Tuning a nanobody against a glyoxalase-family protein

The target is a glyoxalase/bleomycin resistance protein/dioxygenase from Alphaproteobacteria, possibly one domain of the full protein.

Target sequence: MPIQKLDHVNVRTTDLDTMIGFCERILGLKKGRRPGFDFPGAWMYAGDQAIVHLVGASEKLAEYRPDQQLEHYALSATGLADFLAHLRAEKVAYYCRVLPDFGIRQVNIFDPDGNHLHIDFPADEEADLSDYDGAS

The binder is a 118-residue nanobody (VHH), which starts as: QVQLVESGGGLVQAGGSLRLSCAASRSIAGIYNMGWYRQAPGKQRELVADILNDGDTGYADSVKGRFTIARDNAKNTAYLQMNSLKPEDTAVYYCNAVLKKRGLEFLWGQGTQVTVSS

Predicted complex (target, then binder):
């Protein structure tokens, strides 16, 4: 029975509204249908798939460690130059990587809770890959 | 507080080699990515190469095959071996480090001049 795809990631947060806002404004995901769980949460959709499941947590989460075993997750997209302009307009810091052997250009960002993710774009999409520290 | 110290720049004839080094002024936990950018007069700063703490490397198309990046994680030091240098490689080279602490923090060196003469 072969695995077909990664279906979703589940992300706990003590500030659900801020994380929903990040998924919507920065990633362009949409909050959508969710089962009637008895705990706070949101399912964030890319098209008809809920690819990020947010879970509200009332208790203090573990301290961030830079060497966590689940270090990041990744999404695929098109429109690299427009996305970088969007990140600058929203003052979201990023750095880019070029991986020509894999045919991708990466944009690396962190969500409001400090989780690492990157968005992978086709290598033939040209853009100014200078990093941005979020300040200007 | 923490600064990056570059060394190894200079003047070299076309076809020659240089090796750049970049070290943090003290050990830092959470240095995730180290690399180099370069900026020639009148041009935008461009990404040259980077290397993650696990050794994964990335290169700009213009330098792939000629430049090699490496790092020593115990010393928080990155190295850029530049071979087959061309006049077009003339620029100020800036070392960069990305710290992963609940977000991105960038450290930048002061830059080192590389001049490739024909």
């Amino acid at each position: 029975m072969p695995i077909q795809k990664l279906d979703h990631v589940n992300v706990r947060t003590t500030d659900l509204d801020t994380m929903i806002g990040f998924c919507e404004r920065i990633l362009g995901l949409k909050k959508g249908r969710r089962p009637g769980f008895d705990f706070p949460g949101a399912w964030m959709y890319a098209g008809d798939q809920a690819i990020v499941h947010l879970v509200g947590a009332s208790e203090k989460l573990a301290e961030y460690r830079p060497d966590q075993q689940l270090e990041h997750y990744a999404l695929s997209a098109t429109g690299l130059a427009d996305f970088l302009a969007h990140l600058r307009a929203e003052k979201v810091a990023y750095y880019c990587r070029v991986l020509p052997d894999f045919g991708i250009r990466q944009v690396n960002i962190f969500d409001p809770d400090g989780n690492h993710l990157h968005i992978d774009f086709p290598a033939d999409e040209e853009a100014d890959l200078s990093d941005y520290d979020g300040a200007s | 507080q923490v600064q990056l110290v570059e060394s190894g720049g200079g003047l070299v004839q076309a076809g020659g080699s240089l090796r750049l080094s970049c070290a943090a002024s003290r050990s830092i936990a959470g240095i995730y990515n180290m690399g180099w950018y370069r900026q020639a007069p009148g041009k935008q700063r461009e990404l040259v190469a980077d290397i993650l703490n696990d050794g994964d490397t990335g290169y700009a198309d213009s330098v792939k095959g000629r430049f090699t990046i490496a790092r020593d994680n115990a010393k928080n030091t990155a190295y850029l071996q530049m071979n087959s240098l061309k006049p077009e490689d003339t620029a100020v080279y800036y070392c960069n480090a990305v710290l992963k602490k609940r977000g991105l923090e960038f450290l930048w060196g002061q830059g080192t001049q590389v001049t490739v003469s024909s």

The site covers the target's strand from Tyr94 to Leu99 and further strand residues around Phe110, along with loops carrying Tyr64, Pro66, Asp67, Glu71 and the stretch from Asp128 to Asp133. Numbering runs sequentially along each chain and follows no antibody scheme.

All structures and binding outcomes here are computed estimates, and none has been measured. Each round applies changes to the parent, meaning the best design so far, and is judged against it.

1. The first round is Y32H+T57S, in CDR1 and CDR2. The starting nanobody has no reliable placement on the target, so neither old residue has contacts to describe. With these changes, the binder is predicted to grip better, and it becomes the parent. His32 lies against target Tyr95 and hydrogen-bonds to it, while Ser57 only grazes target Arg97 and Leu99. Histidine looks like the larger contributor, though the changes are not tested separately.

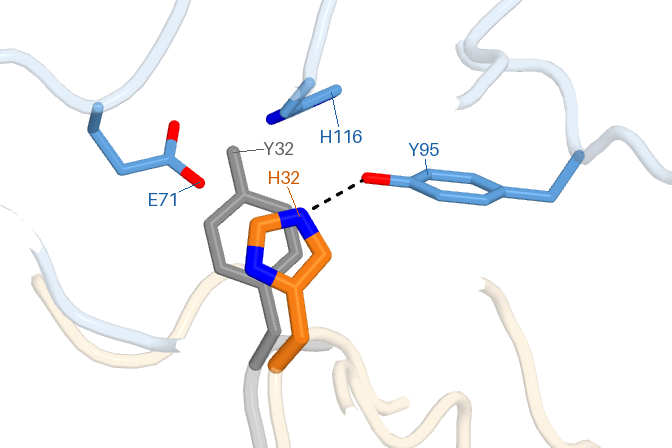
Y32H near target Glu71, Tyr95 and His116, with the old side chain gray, the new one orange and target residues blue. In every panel, a dashed line is a polar contact in that particular model; the text follows the consensus of the predictions, so the two can differ.

2. Next is H32Y+K100L. His32 holds target Tyr95, and Lys100 in CDR3 touches target Pro66 and Phe110, hydrogen-bonds to the Pro66 backbone and pairs with Glu71. The predicted outcome is a large loss, so the parent stays. The variant cannot be placed reliably. Giving up polar contacts in two loops at once may be the cause, but the blame cannot be divided.

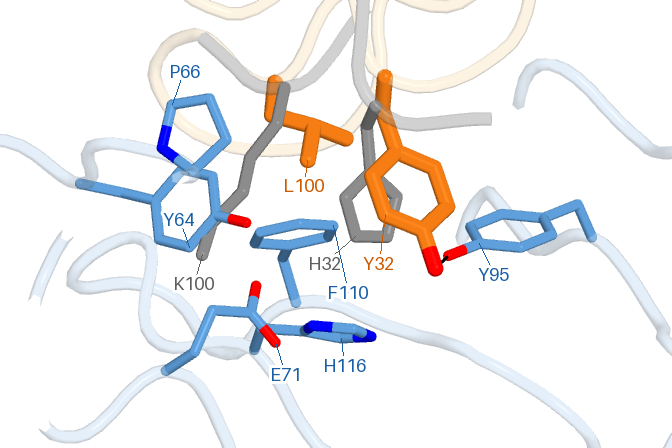
K100L and H32Y with target Pro66, Glu71, Tyr95 and Phe110.

3. L52F changes a CDR2 leucine that rests against target Arg97. Modelled binding is much weaker, and the leucine stays. No dependable complex emerges, which suggests that a rigid, larger ring fits poorly where leucine meets the arginine.

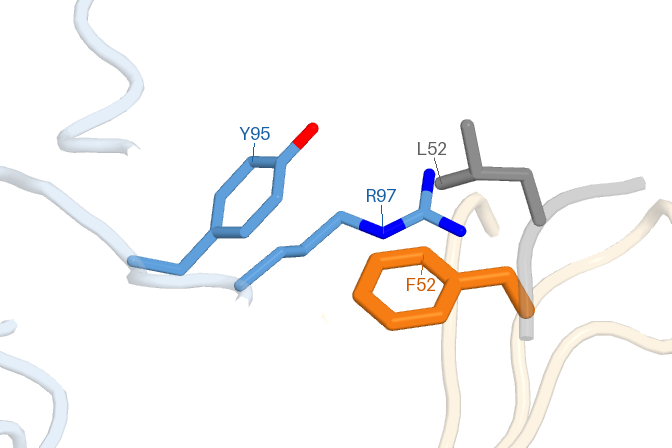
L52F beside target Tyr95 and Arg97.

4. N33R replaces a CDR1 asparagine that leans on target Tyr95. The computed complex is likely tighter than the parent's, and the change is kept. Arg33 still touches Tyr95, and adds a hydrogen bond to the target's Cys96 backbone and a salt bridge to its Asp131. Binder Tyr37 also gains a hydrogen bond to Asp131, although binder Tyr59 loses its backbone bond to target Val98. Arginine's length and charge probably help by tying the target's strand and acidic loop to one side chain.

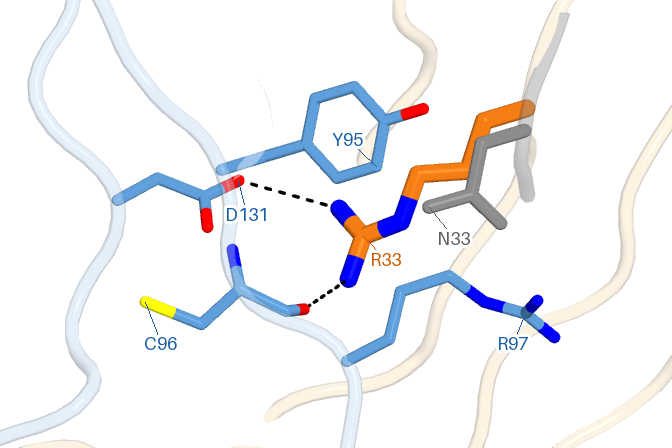
N33R among target Tyr95, Cys96, Arg97 and Asp131.

5. In R33N+S57T+K100F, the outgoing Arg33 engages target Tyr95, Cys96 and Asp131, Ser57 brushes Arg97, and Lys100 meets Pro66, Glu71 and Phe110. The predicted call is reduced binding, and the parent stands. Asn33 keeps only Tyr95, Thr57 remains marginal, and Phe100 settles against target Tyr64 and Phe110. Undoing the previous gain is a plausible cause, leaving the phenylalanine's own effect unclear.

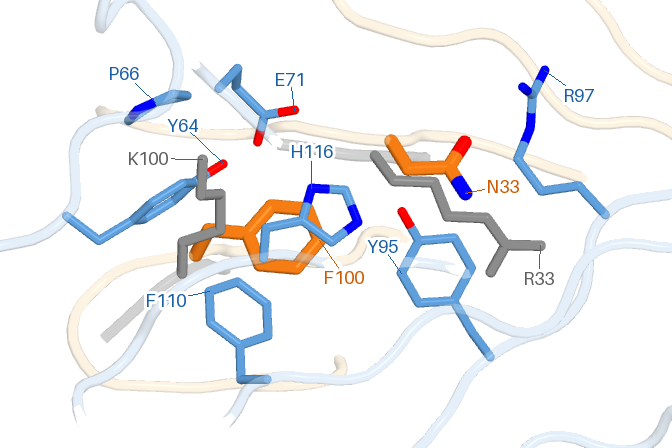
K100F and R33N with target Tyr64, Glu71, Tyr95 and Phe110.

6. F106L alters a CDR3 ring that lies across target Tyr95, Asp131, Tyr132 and Asp133. With leucine, the binder is expected to grip about the same, so Phe106 stays. Leu106 misses Tyr95 but keeps the loop contacts, and binder Asn96 and Trp108 now reach target Asp131. A sizeable nonpolar side chain seems sufficient here, aromatic or not.

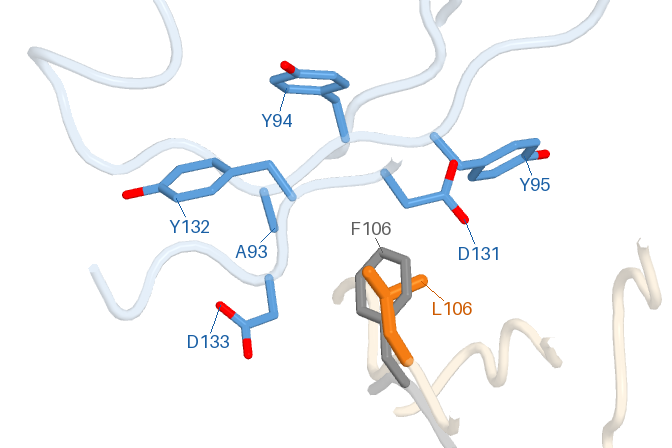
F106L against target Tyr95, Asp131, Tyr132 and Asp133.

7. D50S+G103L+L104F spans two loops. Asp50 in CDR2 forms a salt bridge with target Arg97. In CDR3, Gly103 skims target Phe110 and Gly114, and Leu104 sits on target Ala93, Tyr94, Tyr95 and Phe110. The computed result is a large loss, and nothing is kept. With no trustworthy placement to inspect, the missing charge pair and crowding from the bulkier CDR3 are both candidate explanations.

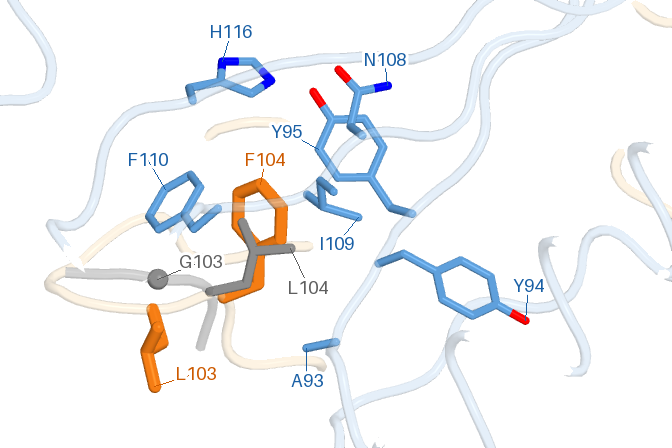
L104F and G103L near target Ala93, Tyr94, Tyr95 and Phe110.

8. N53K+L104M changes a CDR2 asparagine hydrogen-bonded to target Asp67, along with that same leucine on the target's aromatic patch. Predicted binding is stronger, and both changes carry forward. Lys53 rests on Asp67 and forms a salt bridge with it. Met104 keeps the leucine's partners and adds target Ile109, while binder His32 picks up target Phe110 and His116. Arg33 loses its backbone hydrogen bond. Either the new charge pair or methionine's flexible reach could account for the gain.

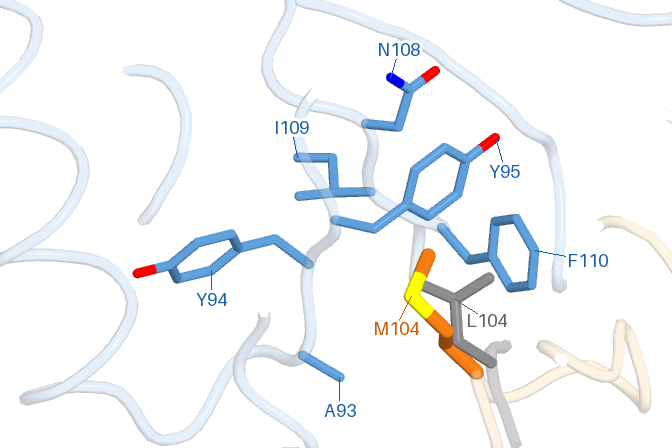
L104M with target Tyr94, Tyr95, Ile109 and Phe110.

9. K53H acts alone on the lysine paired with target Asp67. The modelled complex is likely much looser, so lysine remains. His53 turns to target Pro66 and Glu71, hydrogen-bonding to the Pro66 backbone, and binder Lys100 loses its hold on both residues. Shorter and mostly uncharged, histidine appears to forfeit the Asp67 bridge while displacing a neighbour.

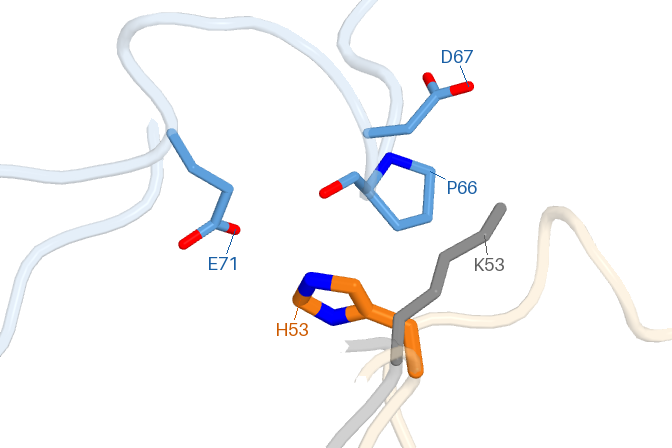
K53H beside target Pro66, Asp67 and Glu71.

10. S57T+Y59S+K100V comes next. Ser57 hardly reaches target Arg97, Tyr59 in CDR2 has no consistent partner, and Lys100 engages target Pro66, Glu71 and Phe110. With these changes the predicted grip is better, giving a new parent. Thr57 is still peripheral, Ser59 makes a backbone-to-backbone hydrogen bond with target Val98, and Val100 sits on Pro66 and Phe110. Arg33 regains its bond to target Cys96, and the binder's framework residues Arg45 and Leu47 meet target Ser130 and Arg97, respectively. A smaller residue at 59 may let the backbones settle together, though no change is isolated. The Glu71 salt bridge is evidently dispensable in this combination.

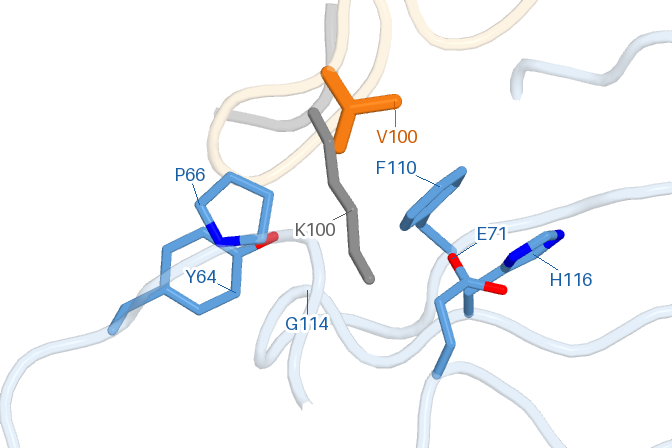
K100V with target Tyr64, Pro66, Glu71 and Phe110.

11. L52F+K53S replaces the leucine on target Arg97 and the lysine on target Asp67. The predicted effect on engagement is a large loss, and the pair is dropped. The nanobody shifts, with Phe52 against target Tyr95 and Arg97 and Ser53 against Pro66, and the contacts just gained by Arg33, Arg45 and Leu47 disappear. This fits rounds 3 and 9: the ring may need room that the parent's arrangement lacks, and serine cannot supply the charge.

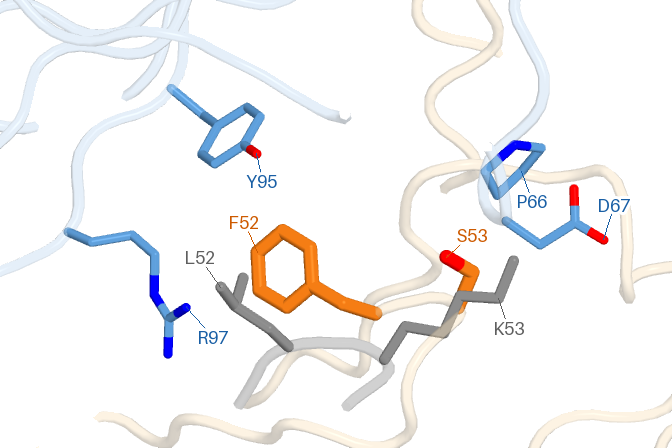
L52F and K53S near target Pro66, Asp67, Tyr95 and Arg97.

12. G58D+F106D introduces two aspartates. Gly58 in CDR2 lightly touches target Arg97 through Leu99, and Phe106 now lies on target Tyr94 and Asp131 through Asp133. Computed binding is far weaker, and the parent is unchanged. No convincing complex forms in the model. Asp106 would put negative charge beside an acidic loop, and Asp58 might crowd the target's strand, so either could be responsible.

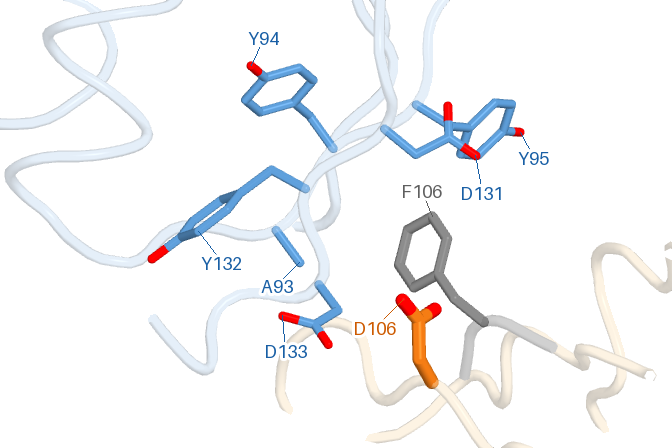
F106D with target Tyr94, Asp131, Tyr132 and Asp133.

13. R33Y+D56A changes the arginine linking target Tyr95, Cys96 and Asp131, plus a CDR2 aspartate that holds target Arg97 through a salt bridge and a backbone hydrogen bond. The prediction is sharply reduced binding, so neither is kept. The variant has no reliable bound position, plausibly because salt bridges to both Asp131 and Arg97 go at once.

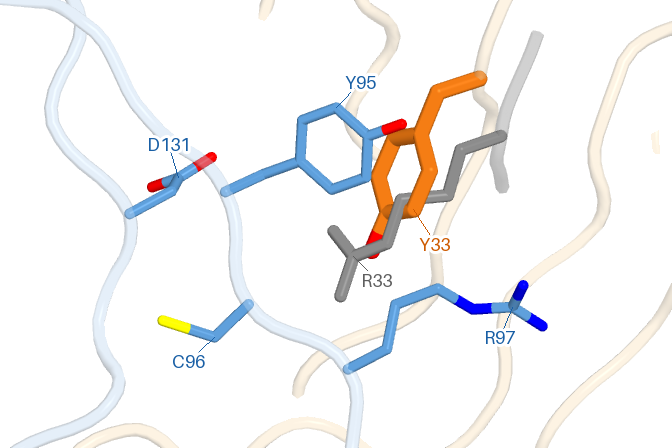
R33Y among target Tyr95, Cys96, Arg97 and Asp131.

14. H32Y+R33K changes both CDR1 residues lying on target Tyr95, where His32 hydrogen-bonds to that tyrosine and Arg33 reaches Cys96 and Asp131. The predicted complex is likely far looser, and the parent stays. Tyr32 touches target Tyr95 and His116 without the hydrogen bond. Lys33 keeps Tyr95 and the Asp131 bridge but misses the Cys96 backbone. Since packing and charge survive, the lost hydrogen bonds are the likeliest explanation.

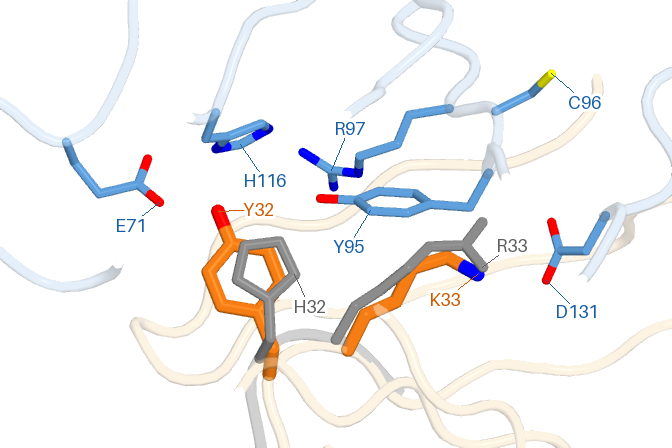
H32Y and R33K with target Tyr95, Cys96, His116 and Asp131.

15. R33P+F106V involves two residues that meet target Asp131, the arginine by charge and the phenylalanine by packing. With this pair, the binder is predicted to grip much worse, and it is set aside. Pro33 retains only target Tyr95, Val106 keeps Asp131 and Asp133 but loses Tyr94 and Tyr132, and binder Lys53 loses its salt bridge. Proline cannot reproduce arginine's polar contacts, and valine may be too short to cover the tyrosines.

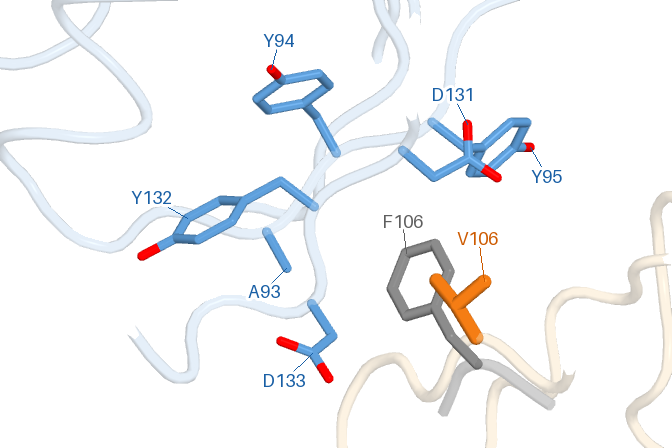
F106V against target Tyr94, Asp131, Tyr132 and Asp133.

16. V98D+R102E falls within CDR3. Binder Val98 rests on target Tyr95, while Arg102 lies on target Tyr64 and hydrogen-bonds to the Asp113 backbone. The computed outcome is a large loss, leaving the parent in place. New contacts cannot be assigned with confidence. Burying aspartate against a tyrosine is probably costly, and glutamate cannot donate a hydrogen bond as arginine does.

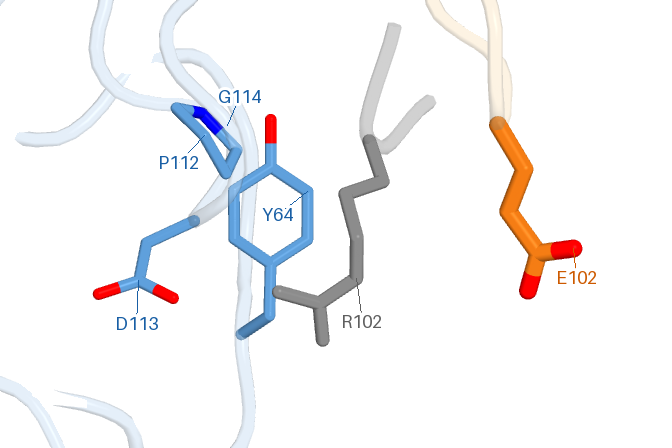
R102E, overlaid on the parent's pose, near target Tyr64, Pro112, Asp113 and Gly114.

The best design is the one from round 10. It carries Y32H+N33R+N53K+Y59S+K100V+L104M, with position 57 back at threonine. It is predicted to bind far better than the start, and its interface is modelled with confidence.

Final sequence: QVQLVESGGGLVQAGGSLRLSCAASRSIAGIHRMGWYRQAPGKQRELVADILKDGDTGSADSVKGRFTIARDNAKNTAYLQMNSLKPEDTAVYYCNAVLVKRGMEFLWGQGTQVTVSS

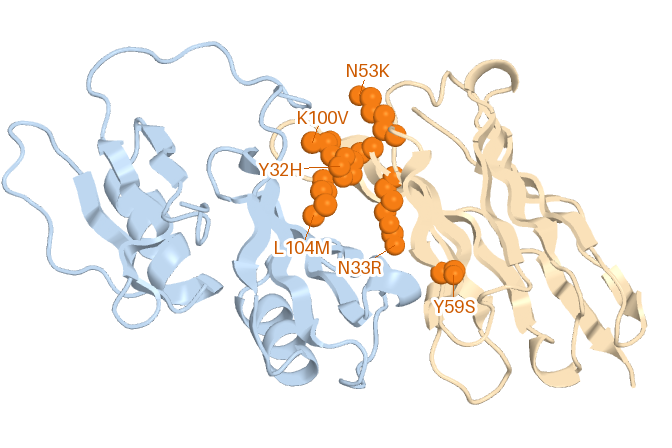
The final complex, with the target pale blue, the binder pale orange and side chains that differ from the start as orange spheres.

For this target, the predictions favor a binder that surrounds Tyr95 and matches the charges nearby. In CDR1, that means His32 hydrogen-bonding to the tyrosine and Arg33 reaching both target Asp131 and the Cys96 backbone. In CDR2, it means Lys53 facing target Asp67, with Asp50, Leu52 and Asp56 around target Arg97. Single changes support Arg33, Leu52 and Lys53 most directly, while the case for the others rests on combined changes.

In CDR3, the models favor nonpolar side chains: Val98 on target Tyr95, Val100 on target Pro66 and Phe110, Met104 across the aromatic patch, and phenylalanine or leucine at 106. Binder Arg102 and Ser59 add hydrogen bonds to the target's backbone, and position 57 seems to accept serine or threonine. The predictions argue against phenylalanine at 52 and histidine at 53. With less certainty about the individual culprit, they also disfavor tyrosine at 32, replacing Arg33, removing the aspartates at 50 and 56, adding bulk at 103 alongside a ring at 104, and placing acids at 58, 98, 102 or 106.